The target is a winged helix-turn-helix domain-containing protein from Bacilli.

Target sequence: MTNSLIARVKSHLARYERLTASHQPTETIEIDGINVDKRARKVFVLEEEQFFTTKEFDLLVYLMEHPNQVLSKEQLFQQVWGMEIYGGDVATVVVHIKKIREKMKQTGSSPLYIETIWGSGYRFNQQK

Starting binder sequence: SKILRELIKFLKEVREILKGGDKPAAAKALEDFLKELKSSGDESEDTVAVYDHLSDLLAVVNNDDISDDMILDIIEDFIDELNRMIERLEASQ

Modelled complex:
């Protein structure tokens, strides 16, 4: 009998490694000229790198991972800051959205990447 | 869209109060507007949405860690958003 127990252990480890690798999140996101490298934590707006703080980056990534979906201010705060929401917590989300929009160079006449959905929250727009 | 235009006018007034450096007066103006909206009894989606977002702005104004310049920039964004909403509503006639 070949050393079948060792072979079976090695086979399971190799399968586990393949399954684990295949379940890793995507490392890059590209939507309409916004490119994010999640491992390097770098953001490129129309191929120009823009500096994002840790919380700005995490908020942008969460929005971009749910394109065309309205995410409430409470969902955004919980996902990025992981704390209970009080009145001051909403202001934190509003300020960070503003800072992200500035770095994406979102003006009144340019593409509207992050849209405020009044009464509901925020949405990252993707064409189609 | 009439309420959206009235809201833009109101936000421009709040902006001018903040440019004058009077954060407490700006907060008071927002509080009074919110009280008026709530007392109207109007529960339409538009009125609820306006109430919700003006409450957000009030929270920003009341946050001691947020600079006046940032608050002014946020107000400009609100105004731009409202103008876009008006444009969409008028196009969808």
């Amino acid at each position: 009998m070949t050393n079948s127990l060792i072979a079976r252990v090695k086979s399971h480890l190799a399968r586990y490694e393949r399954l684990t690798a295949s379940h890793q999140p995507t490392e890059t996101i590209e939507i309409d000229g916004i490119n994010v490298d999640k491992r390097a934590r770098k953001v490129f707006v129309l191929e120009e790198e823009q500096f994002f703080t840790t919380k700005e980056f995490d908020l942008l990534v969460y929005l971009m991972e749910h394109p065309n979906q309205v995410l409430s201010k409470e969902q955004l705060f919980q996902q990025v800051w992981g704390m209970e929401i009080y009145g001051g917590d909403v202001a934190t989300v509003v300020v960070h959205i503003k800072k992200i929009r500035e770095k994406m160079k979102q003006t009144g006449s340019s593409p509207l990447y992050i849209e405020t959905i009044w009464g509901s929250g925020y949405r990252f727009n993707q064409q189609k | 869209s009439k309420i959206l235009r009235e809201l833009i006018k109101f936000l421009k007034e709040v902006r001018e109060i903040l440019k004058g450096g009077d954060k407490p007066a700006a907060a008071k103006a927002l509080e009074d507007f919110l009280k008026e909206l709530k007392s109207s009894g109007d529960e339409s989606e538009d009125t609820v949405a306006v109430y919700d977002h003006l409450s957000d702005l009030l929270a920003v104004v009341n946050n001691d860690d947020i600079s006046d310049d940032m608050i002014l920039d946020i107000i400009e964004d609100f105004i731009d958003e409202l103008n876009r909403m008006i444009e969409r509503l008028e196009a969808s006639q």

All structures and binding effects described here are computed predictions, and none has been measured.

The first candidate carries the binder mutations D52->P in helix 3 and F78->Y and E81->P in helix 4. D52 forms a salt bridge with target K73, F78 rests against target W118, and E81 pairs with target R101 while hydrogen bonding to T116 and W118. Predicted binding drops sharply, and the starting design remains the parent sequence. No reliable complex emerges. Proline lacks a backbone amide hydrogen, so it may disrupt both helices as well as removing the salt bridges.

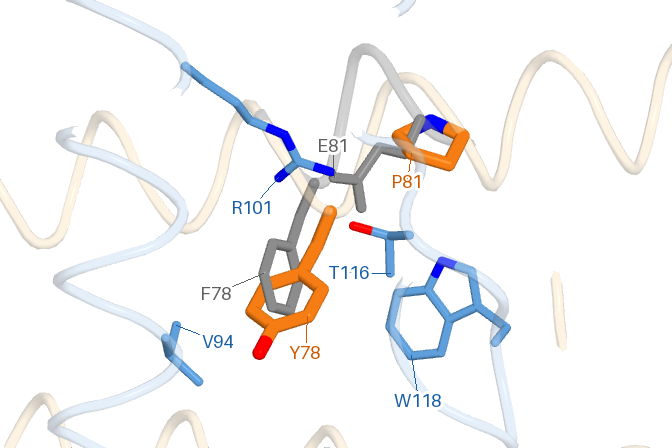
E81->P and F78->Y near target V94, R101, T116 and W118, with old side chains in gray, new ones in orange and target residues in blue. Dashes in these pictures mark polar contacts in a single prediction; the text goes by what most predictions agree on, which may be fewer bonds.

The next candidate combines A49->G in helix 3 with M85->Y in helix 4, where both original residues lie against target W118. It is predicted to engage the target more tightly than the parent sequence does, and replaces it. G49 only grazes target W118 and G119, while Y85 keeps the contact with the tryptophan. Glycine may make room for the indole ring, and tyrosine may offer it an aromatic partner, but their contributions cannot be separated.

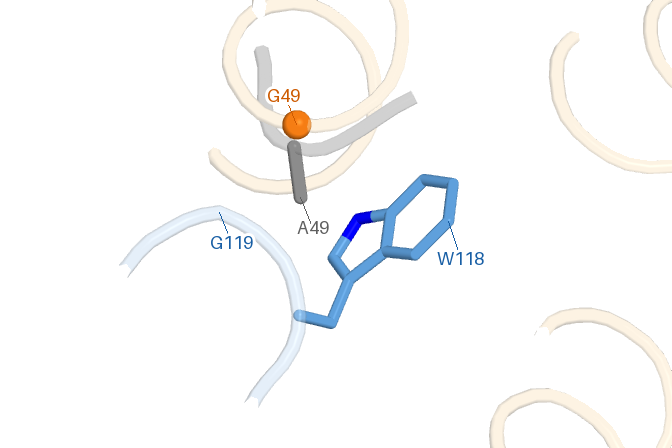
A49->G beside target W118 and G119.

Aromatic rings enter with G49->F, A59->F and I74->Y. Binder G49 sits at the edge of target W118 and G119, A59 in helix 3 brushes target V90 and A91, and I74 in helix 4 meets target V94 and K98. With these mutations, the binder may well bind far less avidly, so they are dropped. The model cannot place it with confidence, perhaps because the rings need more space than the interface allows.

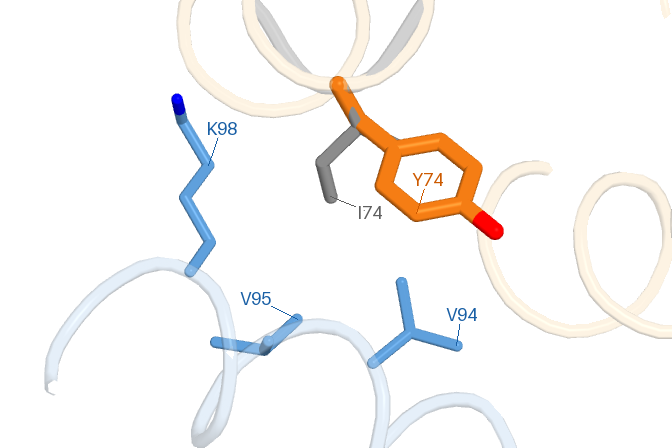
I74->Y, laid onto the earlier design's pose, near target V94, V95 and K98.

G49->E alone changes the glycine bordering target W118 and G119. Computed binding falls steeply, and the glycine stays. Again there is no dependable binding pose. The likely cause is a long, charged side chain forced into a cramped spot beside the target's loop.

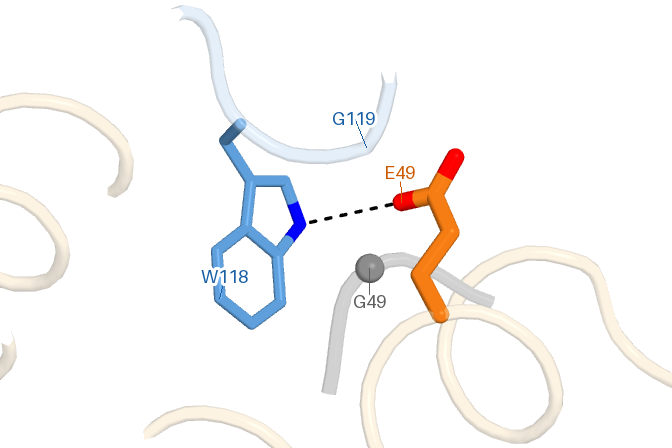
G49->E next to target W118 and G119.

Another candidate joins D52->S, A59->G and R84->W. Binder D52 pairs with target K73, A59 lightly touches target V90 and A91, and R84 in helix 4 skims target G108 and L112. This binder is expected to hold the target less tightly than the parent sequence does, and is set aside. S52 makes only faint contact with target K73 and G119, G59 grazes target A91, and W84 lies against target S109 and S110. The new tryptophan contact may not repay the lost salt bridge, although no mutation is isolated here.

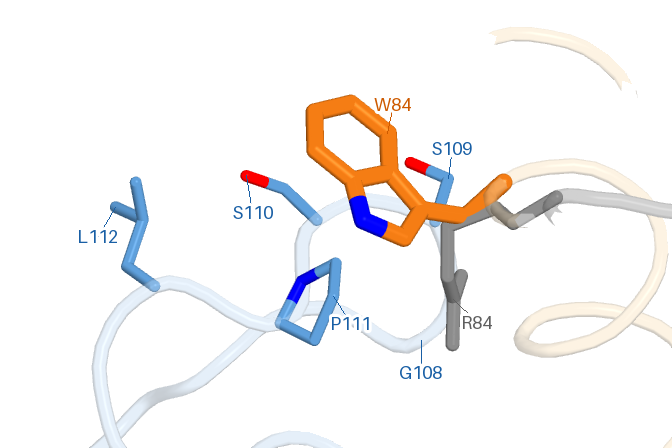
R84->W beside the target stretch from G108 to L112.

E81->L replaces the glutamate that forms a salt bridge with target R101 and a hydrogen bond with T116. With leucine, the binder is predicted to bind more avidly, and the mutation is carried forward. L81 rests on target T116 without either polar bond. Elsewhere, binder D52, M70 and R84 gain contacts with target G119, V95 and S109 respectively, while binder L7 leaves target W118. The salt bridge is evidently dispensable in this setting, and a side chain with less reach may let the helices settle more favorably.

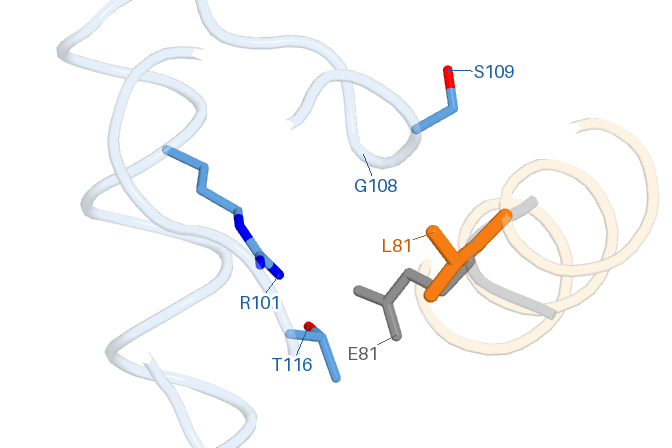
E81->L near target R101, G108, S109 and T116.

V60->L and I74->Y alter two residues facing a target helix. V60, in binder helix 3, contacts target A91 and V94, and I74 also contacts V94. Modelled binding goes down markedly, and neither mutation is kept. L60 retains A91 but loses V94, while Y74 still meets V94. This hydrophobic patch seems to suit compact side chains. Tyrosine at 74 has now appeared in two much poorer candidates, though never alone.

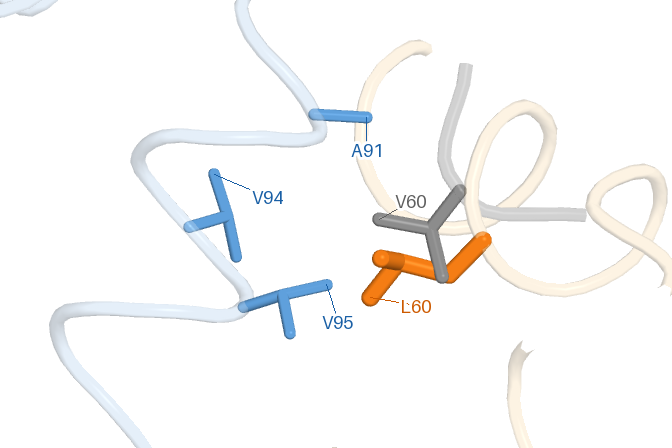
V60->L facing target A91, V94 and V95.

The following candidate pairs G49->S with L82->T. The glycine skirts target W118 and G119, and L82 in helix 4 presses against W118. The binder bearing both is predicted to engage the target more tightly, and becomes the parent sequence. S49 and T82 each contact target W118, and binder L7 returns to it. Position 49 therefore accepts a small side chain, and shortening residue 82 may let the indole seat more comfortably.

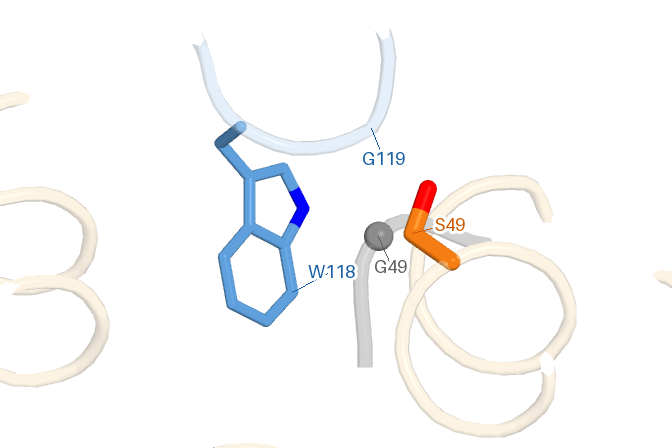
G49->S alongside target W118 and G119.

D52->W, H53->F and D56->S all fall in helix 3. Both aspartates form salt bridges with target K73, with D52 also near the like-charged target E74 and D56 touching target V94. H53 lies against target W118 and hydrogen bonds to the backbone of G119. With this set, the binder may well bind much less avidly, and the parent sequence is unchanged. No trustworthy pose is found. Removing both salt bridges and the histidine's hydrogen bond at once may leave the helix poorly anchored.

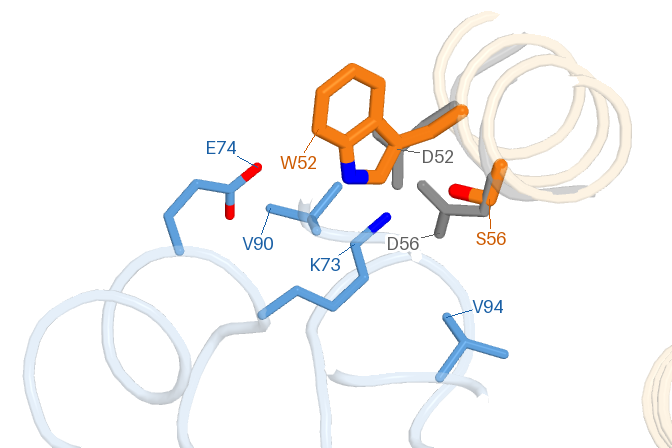
D56->S and D52->W, laid onto the earlier design's pose, near target K73, E74, V90 and V94.

D52->W returns, now with S49->G and V50->A. Binder S49 and V50 both contact target W118, and D52 still sits between the opposite charges of target K73 and E74. Predicted binding goes up, and all three mutations are adopted. W52 lies over target G119 and S120, while G49 and A50 have only slight contact with W118. The binder's E45 gains a backbone hydrogen bond to target W118, and its N63 hydrogen bonds to target D89. The smaller residues may let the loop approach as the new indole covers it. Tryptophan at 52 is thus acceptable in this context, which suggests that it was not the sole problem in the preceding candidate.

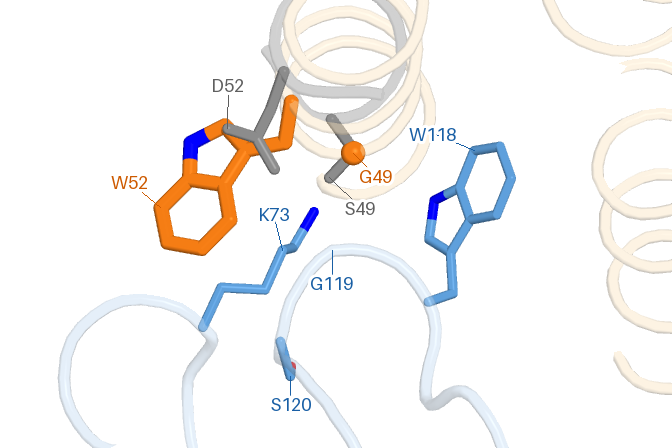
D52->W and S49->G near target K73, W118, G119 and S120.

E45->D and D46->E exchange two acidic residues in helix 3. E45 has the backbone hydrogen bond to target W118, which D46 just brushes. The binder is expected to engage the target about as tightly as the parent sequence does, so the exchange is not retained. Both contacts persist, as would be expected if side-chain length matters little here.

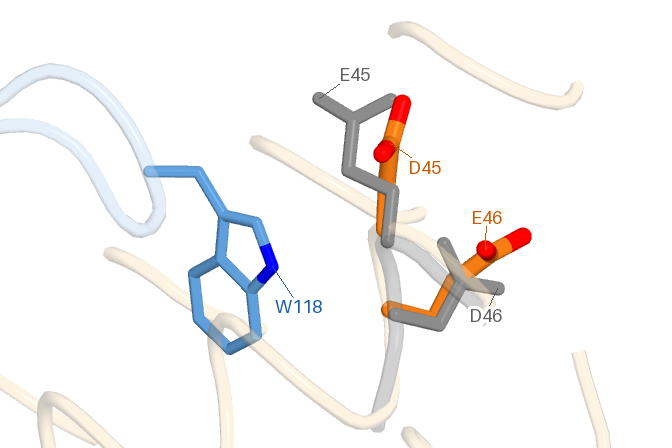
E45->D and D46->E beside target W118.

The next mutations are D56->S, D77->M and L81->D. Binder D56 pairs with target K73 and touches V94, D77 in helix 4 pairs with target K98, and L81 contacts target T116 and W118. With these, the binder is predicted to bind more avidly, and it becomes the parent sequence. S56 hydrogen bonds to target K73, M77 lies along target K98 and R101, and D81 restores the salt bridge to R101 and the hydrogen bond to T116. Binder W52 extends onto target T116 and G121, and binder D46 gains a backbone hydrogen bond to target W118, although binder H53 loses its bond to target G119.

Methionine plausibly suits the aliphatic stems of lysine and arginine, while aspartate, like leucine, reaches less far than the original glutamate. No single mutation can be credited. Since W52 and S56 now coexist, H53->F becomes the main suspect in the earlier candidate containing all three, though the surrounding sequence also differs.

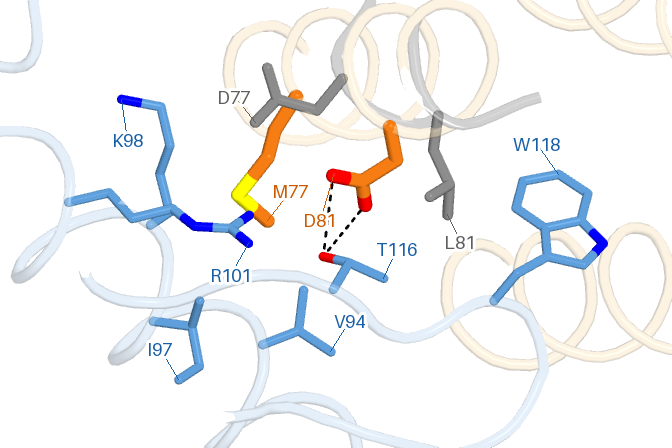
L81->D and D77->M near target K98, R101, T116 and W118.

L18->I in helix 1 is combined with D80->E and S92->A in helix 4, at positions with no consistent target contact. Computed binding stays essentially level, and the mutations are left behind. The replacements also stay clear of the target, which probably explains the outcome. A new hydrogen bond from binder R84 to the backbone of target S110 brings no evident benefit.

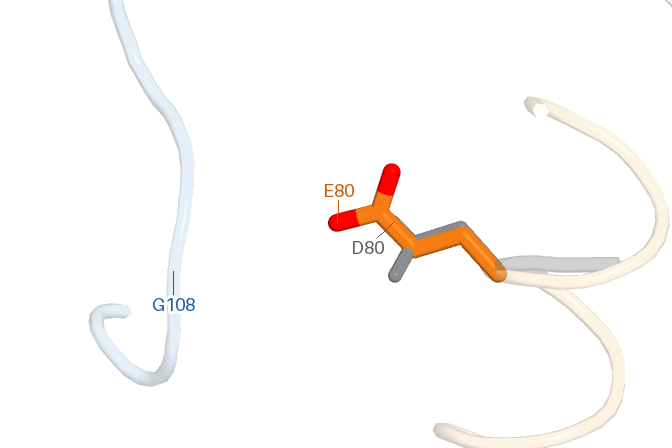
D80->E near target G108.

N63->F changes a binder loop residue that now only grazes target A91. The resulting binder is predicted to hold the target about as tightly as the parent sequence does, and asparagine is retained. F63 rests on target G88 and A91, and binder A59 and I74 gain contacts with target V90 and K98 respectively. These added contacts do not explain the unchanged outcome.

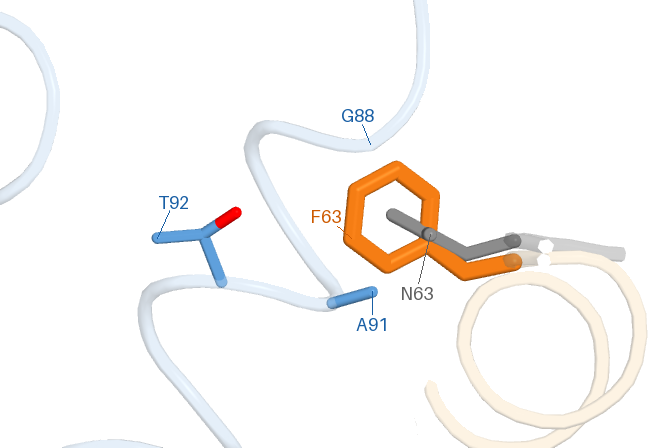
N63->F beside target G88, A91 and T92.

G49->Y alone replaces the glycine at the margin of target W118 and G119. With tyrosine, the binder may well bind far less avidly, and the mutation is discarded. Y49 does contact target W118, but binder L4 and L7 lose that residue, and the backbone hydrogen bond from binder E45 disappears. The ring appears to crowd the tryptophan away from its other partners, consistent with the poor showing of glutamate and of the candidate carrying phenylalanine here.

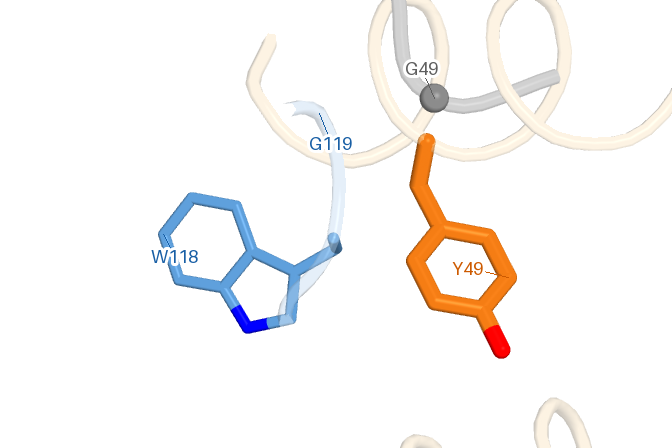
G49->Y against target W118 and G119.

A59->G trims an alanine that is in slight contact with target A91. Predicted binding stays about where it is, and the parent sequence stands. G59 only skims target D89 and A91, so the methyl group seems to contribute little. This points toward D52->S or R84->W as the source of the earlier decline in which A59->G took part.

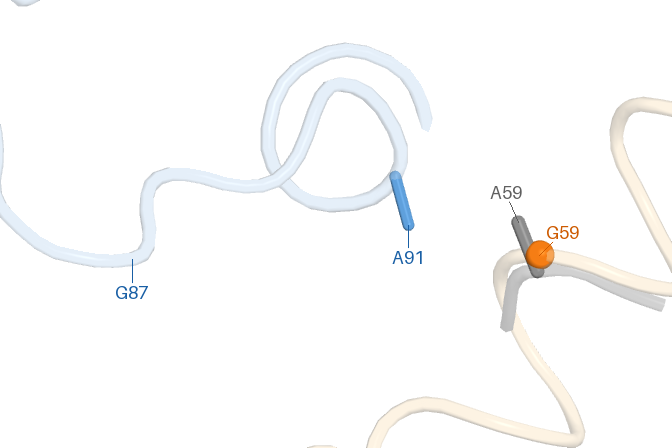
A59->G near target G87 and A91.

The best design overall is the candidate that introduced D56->S, D77->M and L81->D. Relative to the start, it carries A49->G, V50->A, D52->W, D56->S, D77->M, E81->D, L82->T and M85->Y. It is predicted to bind far better than the starting binder, with a confidently modelled interface.

Final binder sequence: SKILRELIKFLKEVREILKGGDKPAAAKALEDFLKELKSSGDESEDTVGAYWHLSSLLAVVNNDDISDDMILDIIEMFIDDTNRYIERLEASQ

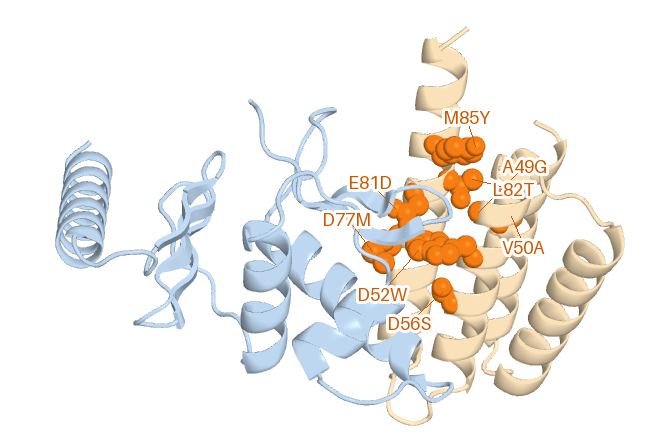
The whole final complex, with the target in pale blue, the binder in pale orange and the side chains that differ from the start as orange spheres.

The predictions favor a binder that encloses target W118 without crowding it. Binder L4, L7, H53, T82 and Y85 surround the ring, positions 45 and 46 supply backbone hydrogen bonds, and position 49 stays small, as glycine or serine. Tryptophan at binder position 52 covers the target surface from G119 to Y122, together with K73 and T116, while serine at 56 provides a hydrogen bond to K73.

Along the target helix bearing A91, V94, V95, K98 and R101, the favored design presents aliphatic side chains through V60, I66, M70, I74 and M77. Binder position 81 does well with leucine or aspartate against target T116, the latter also pairing with R101, and binder R88 forms a salt bridge with target E115. The clearest thing to avoid is a large side chain at 49. Prolines within the contacting helices, enlargement at 60 and 74, and phenylalanine at 53 also appear unfavorable, although these were tested only in combination.